# A helical minibinder against the sheet of a SnoaL-like domain

A glutamate stands out on this site, an acidic side chain on a strand whose neighbours include phenylalanine, isoleucine and methionine. It belongs to a SnoaL-like domain-containing protein from Roseobacteraceae, targeted here with a 74-residue minibinder. All structures were computed, and every statement about binding rests on a prediction for the interface, not on a measurement.

Target sequence: MRPPAEIIVEDLLERTGLAIADRCFERFAECVCLPFVVETFEGRLRIETEASMRDWFNRNVDFYDIIGVTDMQRFCISASYRSDTMIVSAYESRLVQHGHRLEREPYMVYTEIRLVAGRWGVWFAQYAIADSDVHNRVLVQASARGALRDAPHPHDAGPGTGI

Starting binder: VTLKEIYEDYLEDVAFIREKVEDKEKAKELIREIRKVYADMMISFNGNGGSLSEEELEEFVKERMEILKKALNS

Folding the sequences together gives this model.
């Protein structure tokens, strides 16, 4: 008997959230499939390798650290099986800054999730983020290797630094 | 119509509910309802390759308006 789709989605949200909080790519990678596609209002990125996925993960964790994110409040809004091996979902995320601030609008994420070799993994995520072009760009920026090593801090970009 | 425009409408609807509904628990309930309507629409939109059928759009508008009417009557 297969579990409700929402249970699978909530498990993935919890595990990816902990992986991000702990800066642990290895645990994050257990929750995704390659190739992995990310889409935002600023573009689309196809991630084909584990090395590129690690770079993407690190850039996103660095971005959250720079803007002071201490927690991500995420929950599944809707999920359904498309087949025994495919789930589609929409969840909401809200960034908590410095332990208590909710200065940014929540955003919605559509995901496609596949069962591969006994394990559920996200292979497509579309982020509907309306209030931050910077966040949208970070999610879909194809990195020239090492972009995050010396990347300008978002603090120089004005409003995003006070989130 | 783009997904960005649709999501901006979602944020406007949430703001409208917060403005019109003084009871915070009732406002949270209505926001949960409108969030579900937009989530289901986002799933349908992606399932159709970036569009909604006429029937899907009509249902979305109907469900959205029912929730906004509840906010006005609170």
């Amino acid at each position: 008997m297969r579990p409700p789709a929402e249970i699978i989605v909530e498990d993935l949200l919890e595990r990816t959230g902990l992986a991000i909080a702990d800066r642990c790519f290895e645990r994050f990678a257990e929750c995704v499939c390659l190739p992995f596609v990310v889409e935002t209002f600023e573009g689309r990125l196809r991630i084909e390798t584990e090395a590129s996925m690690r770079d993407w993960f690190n850039r996103n964790v660095d971005f959250y650290d720079i803007i002071g994110v201490t927690d991500m409040q995420r929950f599944c809004i809707s999920a359904s099986y498309r087949s025994d091996t495919m789930i589609v979902s929409a969840y909401e995320s809200r960034l908590v800054q410095h332990g208590h601030r909710l200065e940014r609008e929540p955003y919605m994420v559509y995901t496609e999730i596949r069962l591969v070799a006994g394990r559920w993994g996200v292979w497509f995520a579309q982020y509907a983020i309306a209030d931050s072009d910077v966040h949208n760009r970070v999610l879909v920026q194809a990195s020239a290797r090492g972009a995050l090593r010396d990347a300008p801090h978002p603090h120089d970009a004005g409003p995003g630094t006070g989130i | 119509v783009t997904l960005k425009e649709i999501y901006e409408d979602y944020l406007e609807d949430v703001a409208f509910i917060r403005e019109k509904v003084e009871d915070k628990e009732k406002a949270k309930e209505l926001i949960r309802e409108i969030r579900k309507v937009y989530a289901d629409m986002m799933i349908s939109f992606n399932g159709n390759g970036g569009s909604l059928s006429e029937e899907e759009l009509e249902e979305f508008v109907k469900e959205r308006m029912e929730i906004l009417k509840k906010a006005l009557n609170s």

That glutamate, target E92, formed a salt bridge with binder R35 and a hydrogen bond with binder Y10. The binder's helix 2 lay across the sheet, over target I77, M108 and Y110, while helix 1 reached the loops carrying target F41 and A128. Each round edited the parent sequence, meaning the best binder up to that point, and was compared with it.

## Helix 2 and its surroundings

Round 1 combined R18→K, R35→I, Y38→E and N46→D. R18 had sat near the like charge of target R94, and R35 had rested on target F75 and I77 while pairing with E92. Y38 had grazed target M108, and N46 had leaned on target Y110 and hydrogen-bonded to Q126. The predicted interaction lost a great deal of strength, and no reliable pose emerged. Removing the salt bridge and bringing acids to a largely nonpolar surface were both plausible causes.

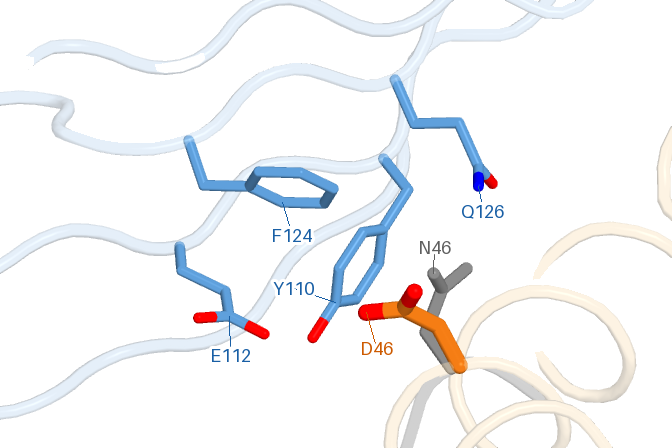
N46→D, with the variant laid onto the earlier design's pose, near target Y110, E112, F124 and Q126; the old side chain is gray, the new one orange and target residues blue. Here and below, any dashes link polar atoms that lie close in one sampled model; a bond that most other predictions lack is treated as absent in the text.

Round 2 made K24→P and F45→W, at helix 2 positions with no persistent target contact. Swapped into the parent sequence, the pair boosted predicted binding and was carried forward. Neither new residue engaged the target, but binder L11 reached target E105, and binder M42 added target V109 and Q126, while binder L3 lost Q126. The effect may have been indirect, through the shape or seating of helix 2.

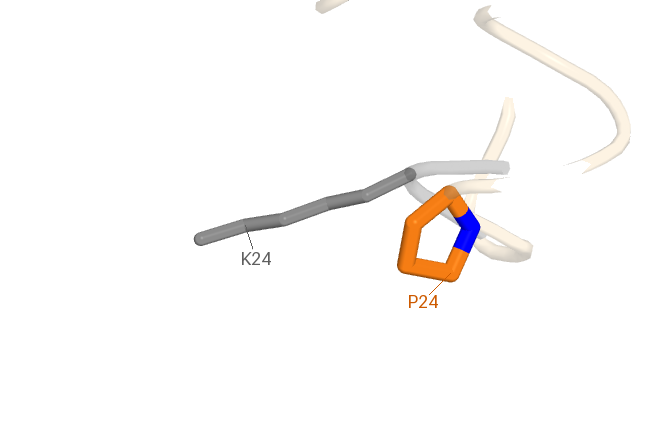
K24→P, with no target residue close enough to draw.

Round 3 brought L3→I, R35→K, M42→Q and N46→R. L3 had touched target F41, and M42 had covered target M108, V109, Y110 and Q126; R35 and N46 still held their original partners. The predicted consequence was greatly weakened binding. K35 kept the salt bridge but lost F75, Q42 retained only Y110, and I3 moved to Q126. Binder Y10 let go of E92 and M108. New salt bridges, from R46 to target E39 and from binder K4 to target D131, apparently could not repay the lost packing.

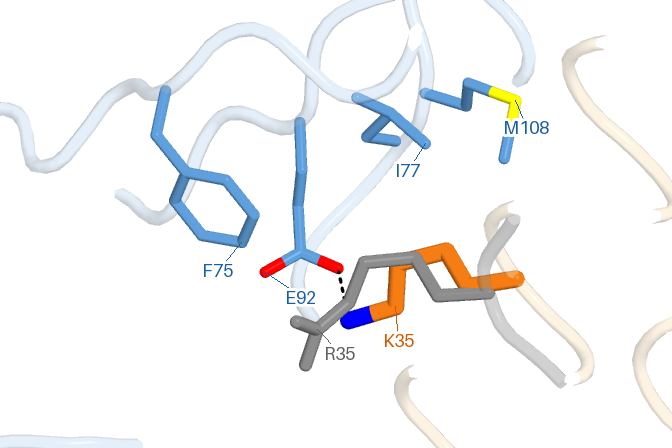
R35→K beside target F75, I77, E92 and M108.

Round 4 tried K4→A, E8→V, L11→I and R35→Q. The three helix 1 residues had met target F41, A130 (only faintly) and E105, respectively, and R35 had paired with E92. Predicted affinity went down. The helix 1 replacements kept the same partners, whereas Q35 reduced the salt bridge to a neutral hydrogen bond and traded F75 for M108. That made position 35 the likeliest cause, although it was not isolated.

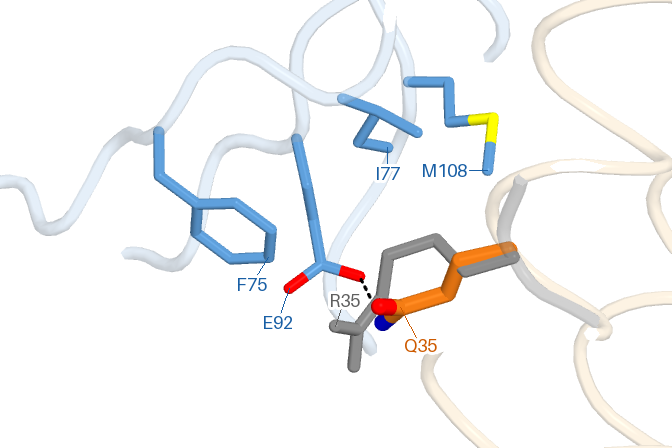
R35→Q with target F75, I77, E92 and M108.

Round 5 paired Y38→F, at the residue brushing target M108, with A39→H, at the one resting on target I77. These edits were expected to lower affinity sharply. F38 packed against M108 and A128, and H39 spread over I77, E92 and M108, but binder Y10 lost its bond to E92. A ring in place of a methyl group probably crowded the space between helix and sheet.

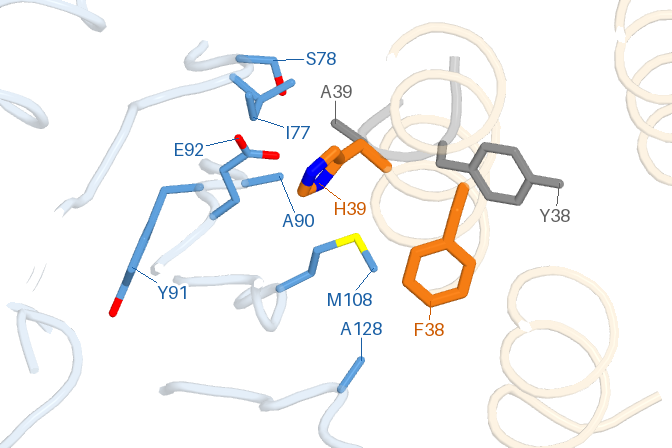
A39→H and Y38→F among target I77, S78, A90, Y91, E92, M108 and A128.

## The binder's loops and the rim of the site

Round 6 was E22→S, in a binder loop that had no lasting contact with the target. Relative to the parent sequence, the variant was predicted to bind about the same, and it was not kept. The serine also stayed clear, so charge here seemed to matter little.

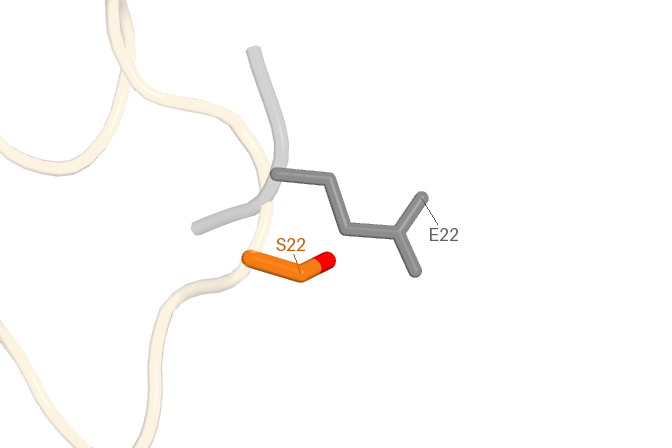
E22→S, with no target residue near enough to be shown.

Round 7 joined L3→I, at the residue on target F41, with N46→L, at the one on target Y110 and Q126. The modelled interaction lost much of its strength. The pose shifted: L46 lay against V88, Y110, E112 and F124, I3 again left F41 for Q126, and binder Y10 came off E92 and M108. Leucine cannot make asparagine's side-chain hydrogen bond, which may have helped hold the helix in register, though I3 could also have contributed.

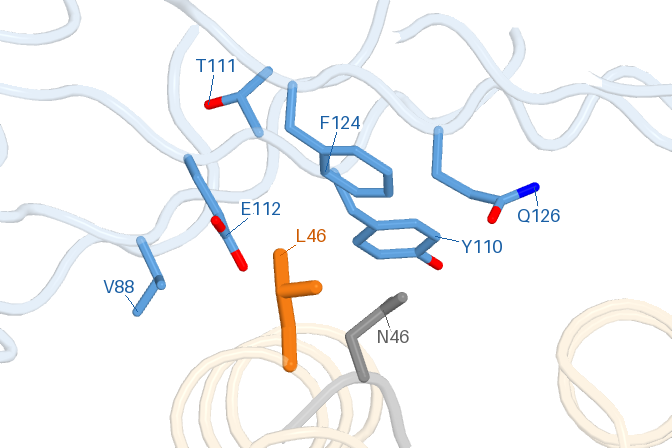
N46→L with target V88, Y110, T111, E112, F124 and Q126.

Round 8 made K4→F, E8→M, I43→M and N46→V. K4 had lain on target F41, E8 had skimmed A130, I43 had nestled among target S78, S89, A90 and Y110, and N46 had bonded to Q126. Together the edits severely impaired predicted binding. With no trustworthy pose, there were no new contacts to interpret. As in every earlier replacement of N46, however, other edits came along, so its role remained an inference.

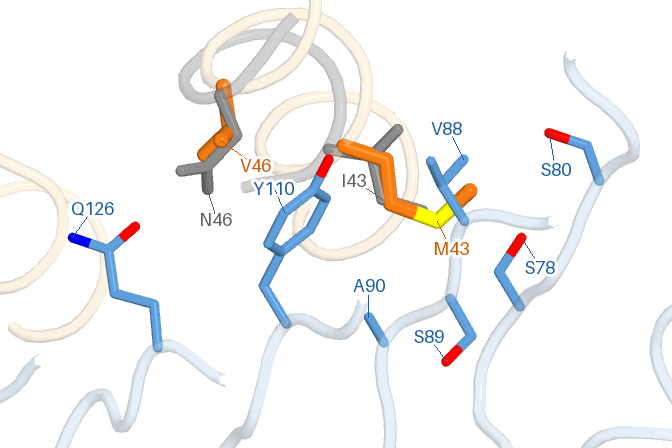
I43→M and N46→V near target S78, S80, V88, S89, A90, Y110 and Q126.

Round 9 introduced L3→M, S44→A, E54→D and E63→L. Only L3 had a steady partner, target F41; S44 lay in helix 2 and the two glutamates in helix 3. The predicted consequence was strengthened binding, and all four edits entered the parent sequence. M3 only grazed F41 and Q126, and the other three stayed off the target. Binder Y7 gained target A130, while the Y10 bond to E92 and the contacts with target E105 and V109 lapsed. The contacts did not explain the gain.

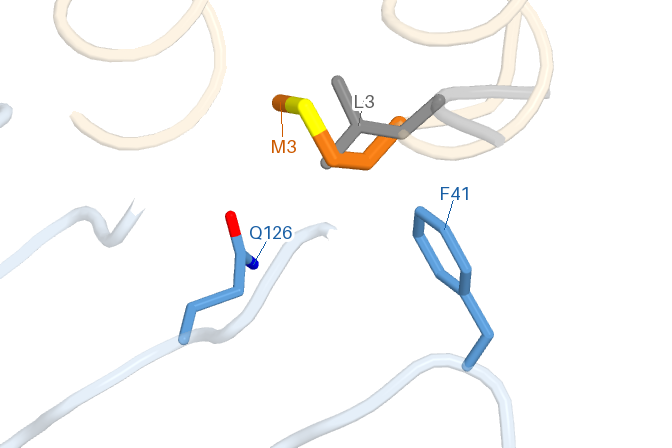
L3→M beside target F41 and Q126.

Round 10 was S53→T, at another binder loop position without a target partner. Predicted affinity stayed about the same, and the serine remained. Threonine found no partner either, as one might expect of an extra methyl group away from the interface.

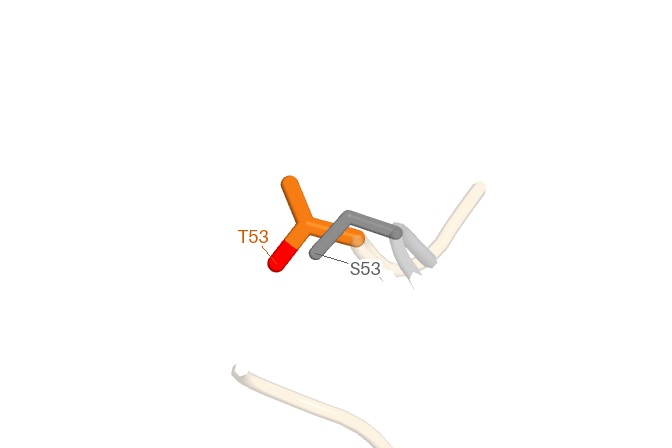
S53→T, with no target residue within drawing distance.

## The middle of helix 2

Round 11 tested R32→K, where the arginine had made no consistent target contact. The edit was expected to leave affinity essentially intact and was not adopted. Lysine preserved the charge and likewise engaged nothing on the target.

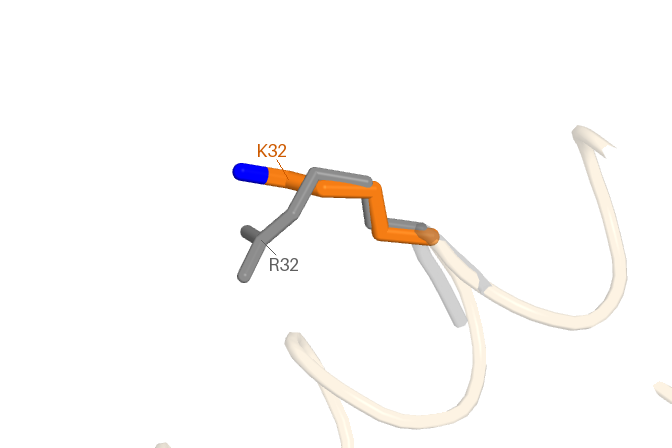
R32→K, with no target residue close enough to appear.

Round 12 made M42→F, where methionine had packed against target M108 and Y110. Relative to the parent sequence, the variant was predicted to bind far worse. F42 kept M108 but lost Y110, and binder Y7 lost its hydrogen bond to the backbone of target P106. Taken with the earlier glutamine, this suggested a need for a side chain both nonpolar and flexible enough to follow the surface.

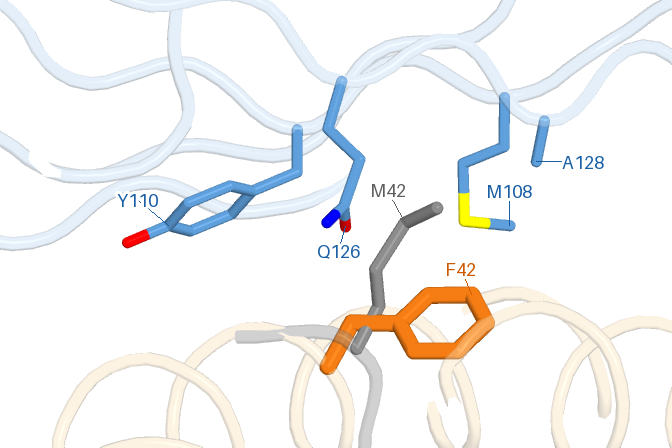
M42→F with target M108, Y110, Q126 and A128.

Round 13 was A39→V, at the alanine facing target I77. The predicted interaction became much weaker. V39 touched I77 and A90, but its neighbours came away: binder K36 from I77, and binder D40 and I43 from target S78. Even this modest added bulk seemed to prop the helix off the strand, consistent with the crowding suspected for histidine.

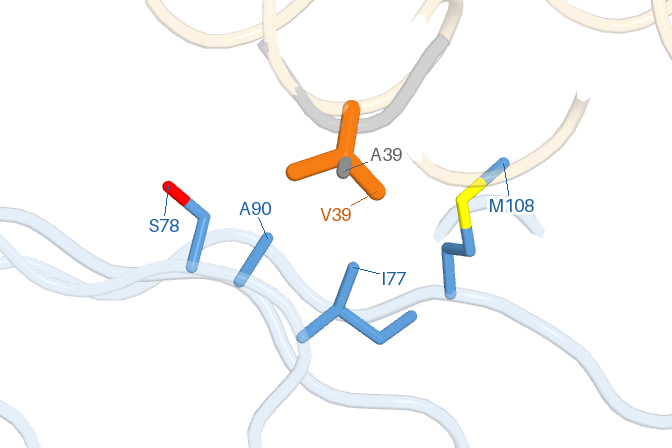
A39→V against target I77, S78, A90 and M108.

## Helix 1 and the partners of target E92

Round 14 made Y7→A. The tyrosine had hydrogen-bonded to the backbone of target P106 and lain against M108, A128 and A130. Swapped into the parent sequence, the edit boosted predicted binding and was carried forward. A7 sat against target F41 and A128, binder M3 gained A128, binder L11 returned to E105, and binder Y10 recovered its bond to E92. Despite its own contacts, the ring had probably kept helix 1 from settling.

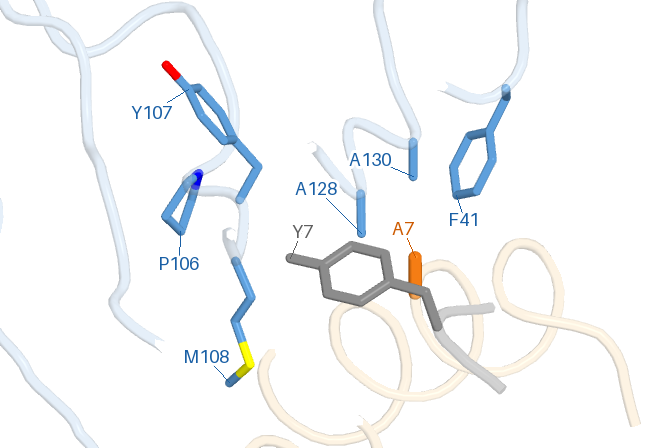
Y7→A among target F41, P106, Y107, M108, A128 and A130.

Round 15 tried E8→Y, where glutamate had only just reached target A130. The predicted consequence was roughly preserved binding, so E8 stayed. Y8 packed against A130 and hydrogen-bonded to its backbone, and binder L11 gained target P106. Such peripheral contacts may have been too exposed to add much.

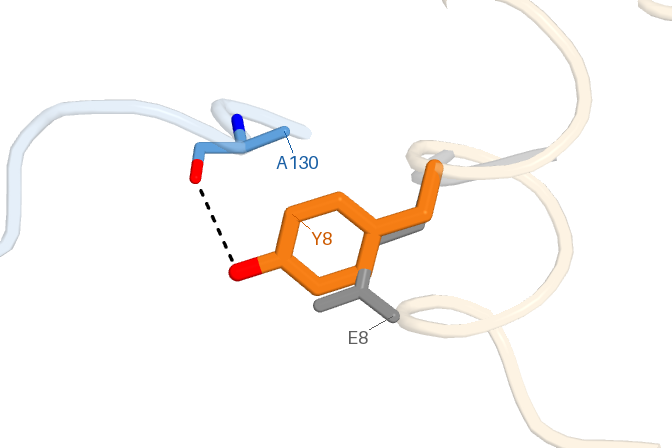
E8→Y next to target A130.

Round 16 combined A7→L, R35→M, Y38→T and D40→R. A7 had touched target F41 and A128, and R35 had spanned F75, I77 and M108 while pairing with E92. Y38 had rested on M108, and D40 had hydrogen-bonded to target S78. Predicted affinity fell steeply. L7 and T38 kept their predecessors' partners, but M35 touched only I77 and E92, without a salt bridge, and R40 made no stable contact. Losing those polar anchors was a likely reason, though the blame could not be apportioned.

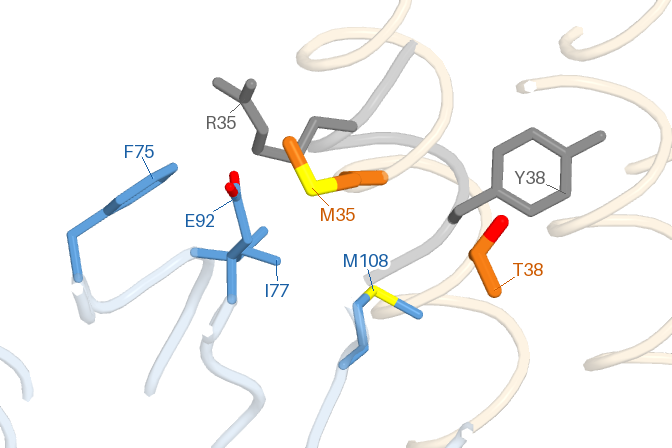
R35→M and Y38→T with target F75, I77, E92 and M108.

Round 17 paired A7→I, at the residue on target F41 and A128, with R35→K, at the salt bridge to E92. The pair was expected to lower affinity. K35 maintained the bridge but lost F75 and I77, I7 lost F41, and binder M3, Y10 and L11 gave up the contacts gained with A7. Either edit could have been responsible: isoleucine may have lifted helix 1, and lysine lacks arginine's broad, flat guanidinium group for packing.

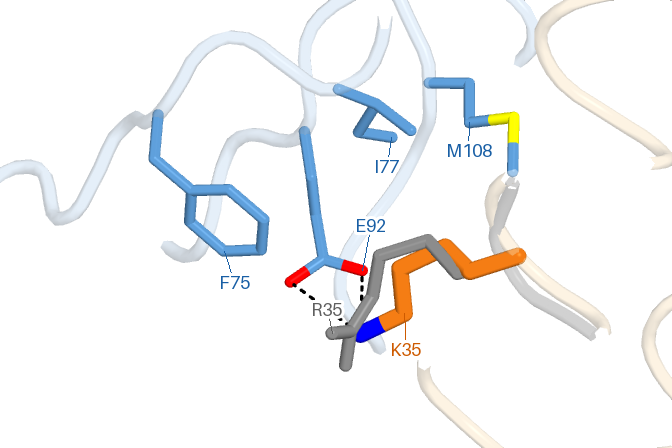
R35→K alongside target F75, I77, E92 and M108.

Round 18 made M3→L, where methionine had lain on target F41 and A128. Relative to the parent sequence, the variant was predicted to bind about equally, and M3 was retained. L3 met target T40, Q126 and A128, with small rearrangements elsewhere. The two nonpolar residues appeared interchangeable here, so L3→M alone was an unlikely explanation for round 9.

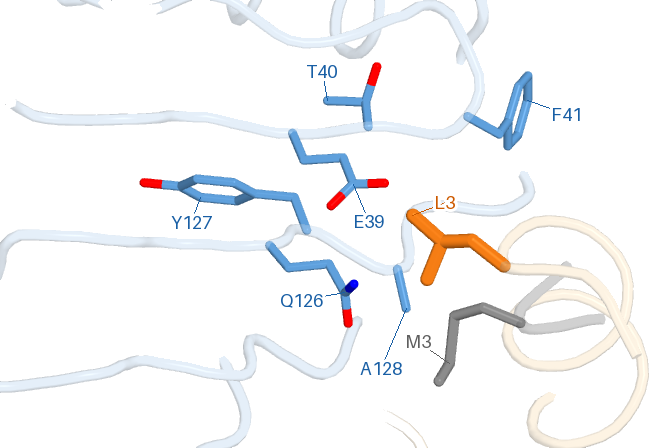
M3→L near target E39, T40, F41, Q126, Y127 and A128.

## The whole interface

The best design came from round 14 and carried L3→M, Y7→A, K24→P, S44→A, F45→W, E54→D and E63→L. Its interface was confidently modelled, and it was predicted to bind far better than the starting binder.

Final binder: VTMKEIAEDYLEDVAFIREKVEDPEKAKELIREIRKVYADMMIAWNGNGGSLSDEELEEFVKLRMEILKKALNS

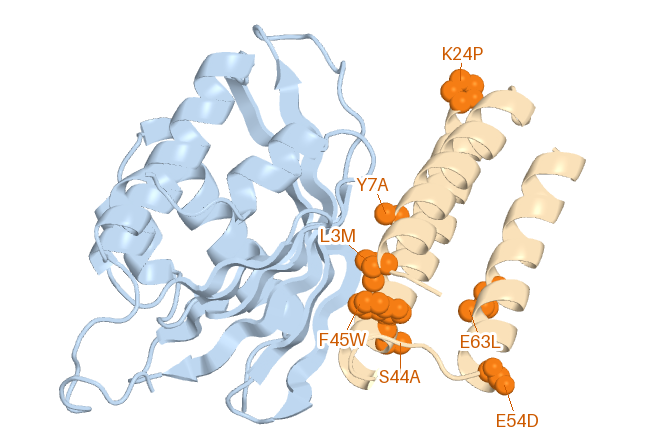
The whole final complex, with the target pale blue, the binder pale orange and side chains that differ from the start as orange spheres.

The predictions favored a helix 2 lying close against the sheet. The clearest evidence, from single edits, supported a small alanine at binder position 39 over target I77, and a flexible, nonpolar methionine at 42 over target M108 and Y110. On helix 1 they preferred alanine to tyrosine at 7, and accepted methionine or leucine at 3.

They also favored arginine at binder position 35, pairing with target E92 while packing on F75 and I77, and asparagine at 46, bonding to target Q126, although neither was edited alone. Binder Y10 near E92, Y38 on M108, and D40 and I43 at target S78 completed the modelled interface.

The edits to avoid, on these predictions, were added bulk at 7 or 39, a rigid ring at 42, and replacements of R35 or N46. Extra contacts by one side chain were a poor guide, particularly when its neighbours lost theirs.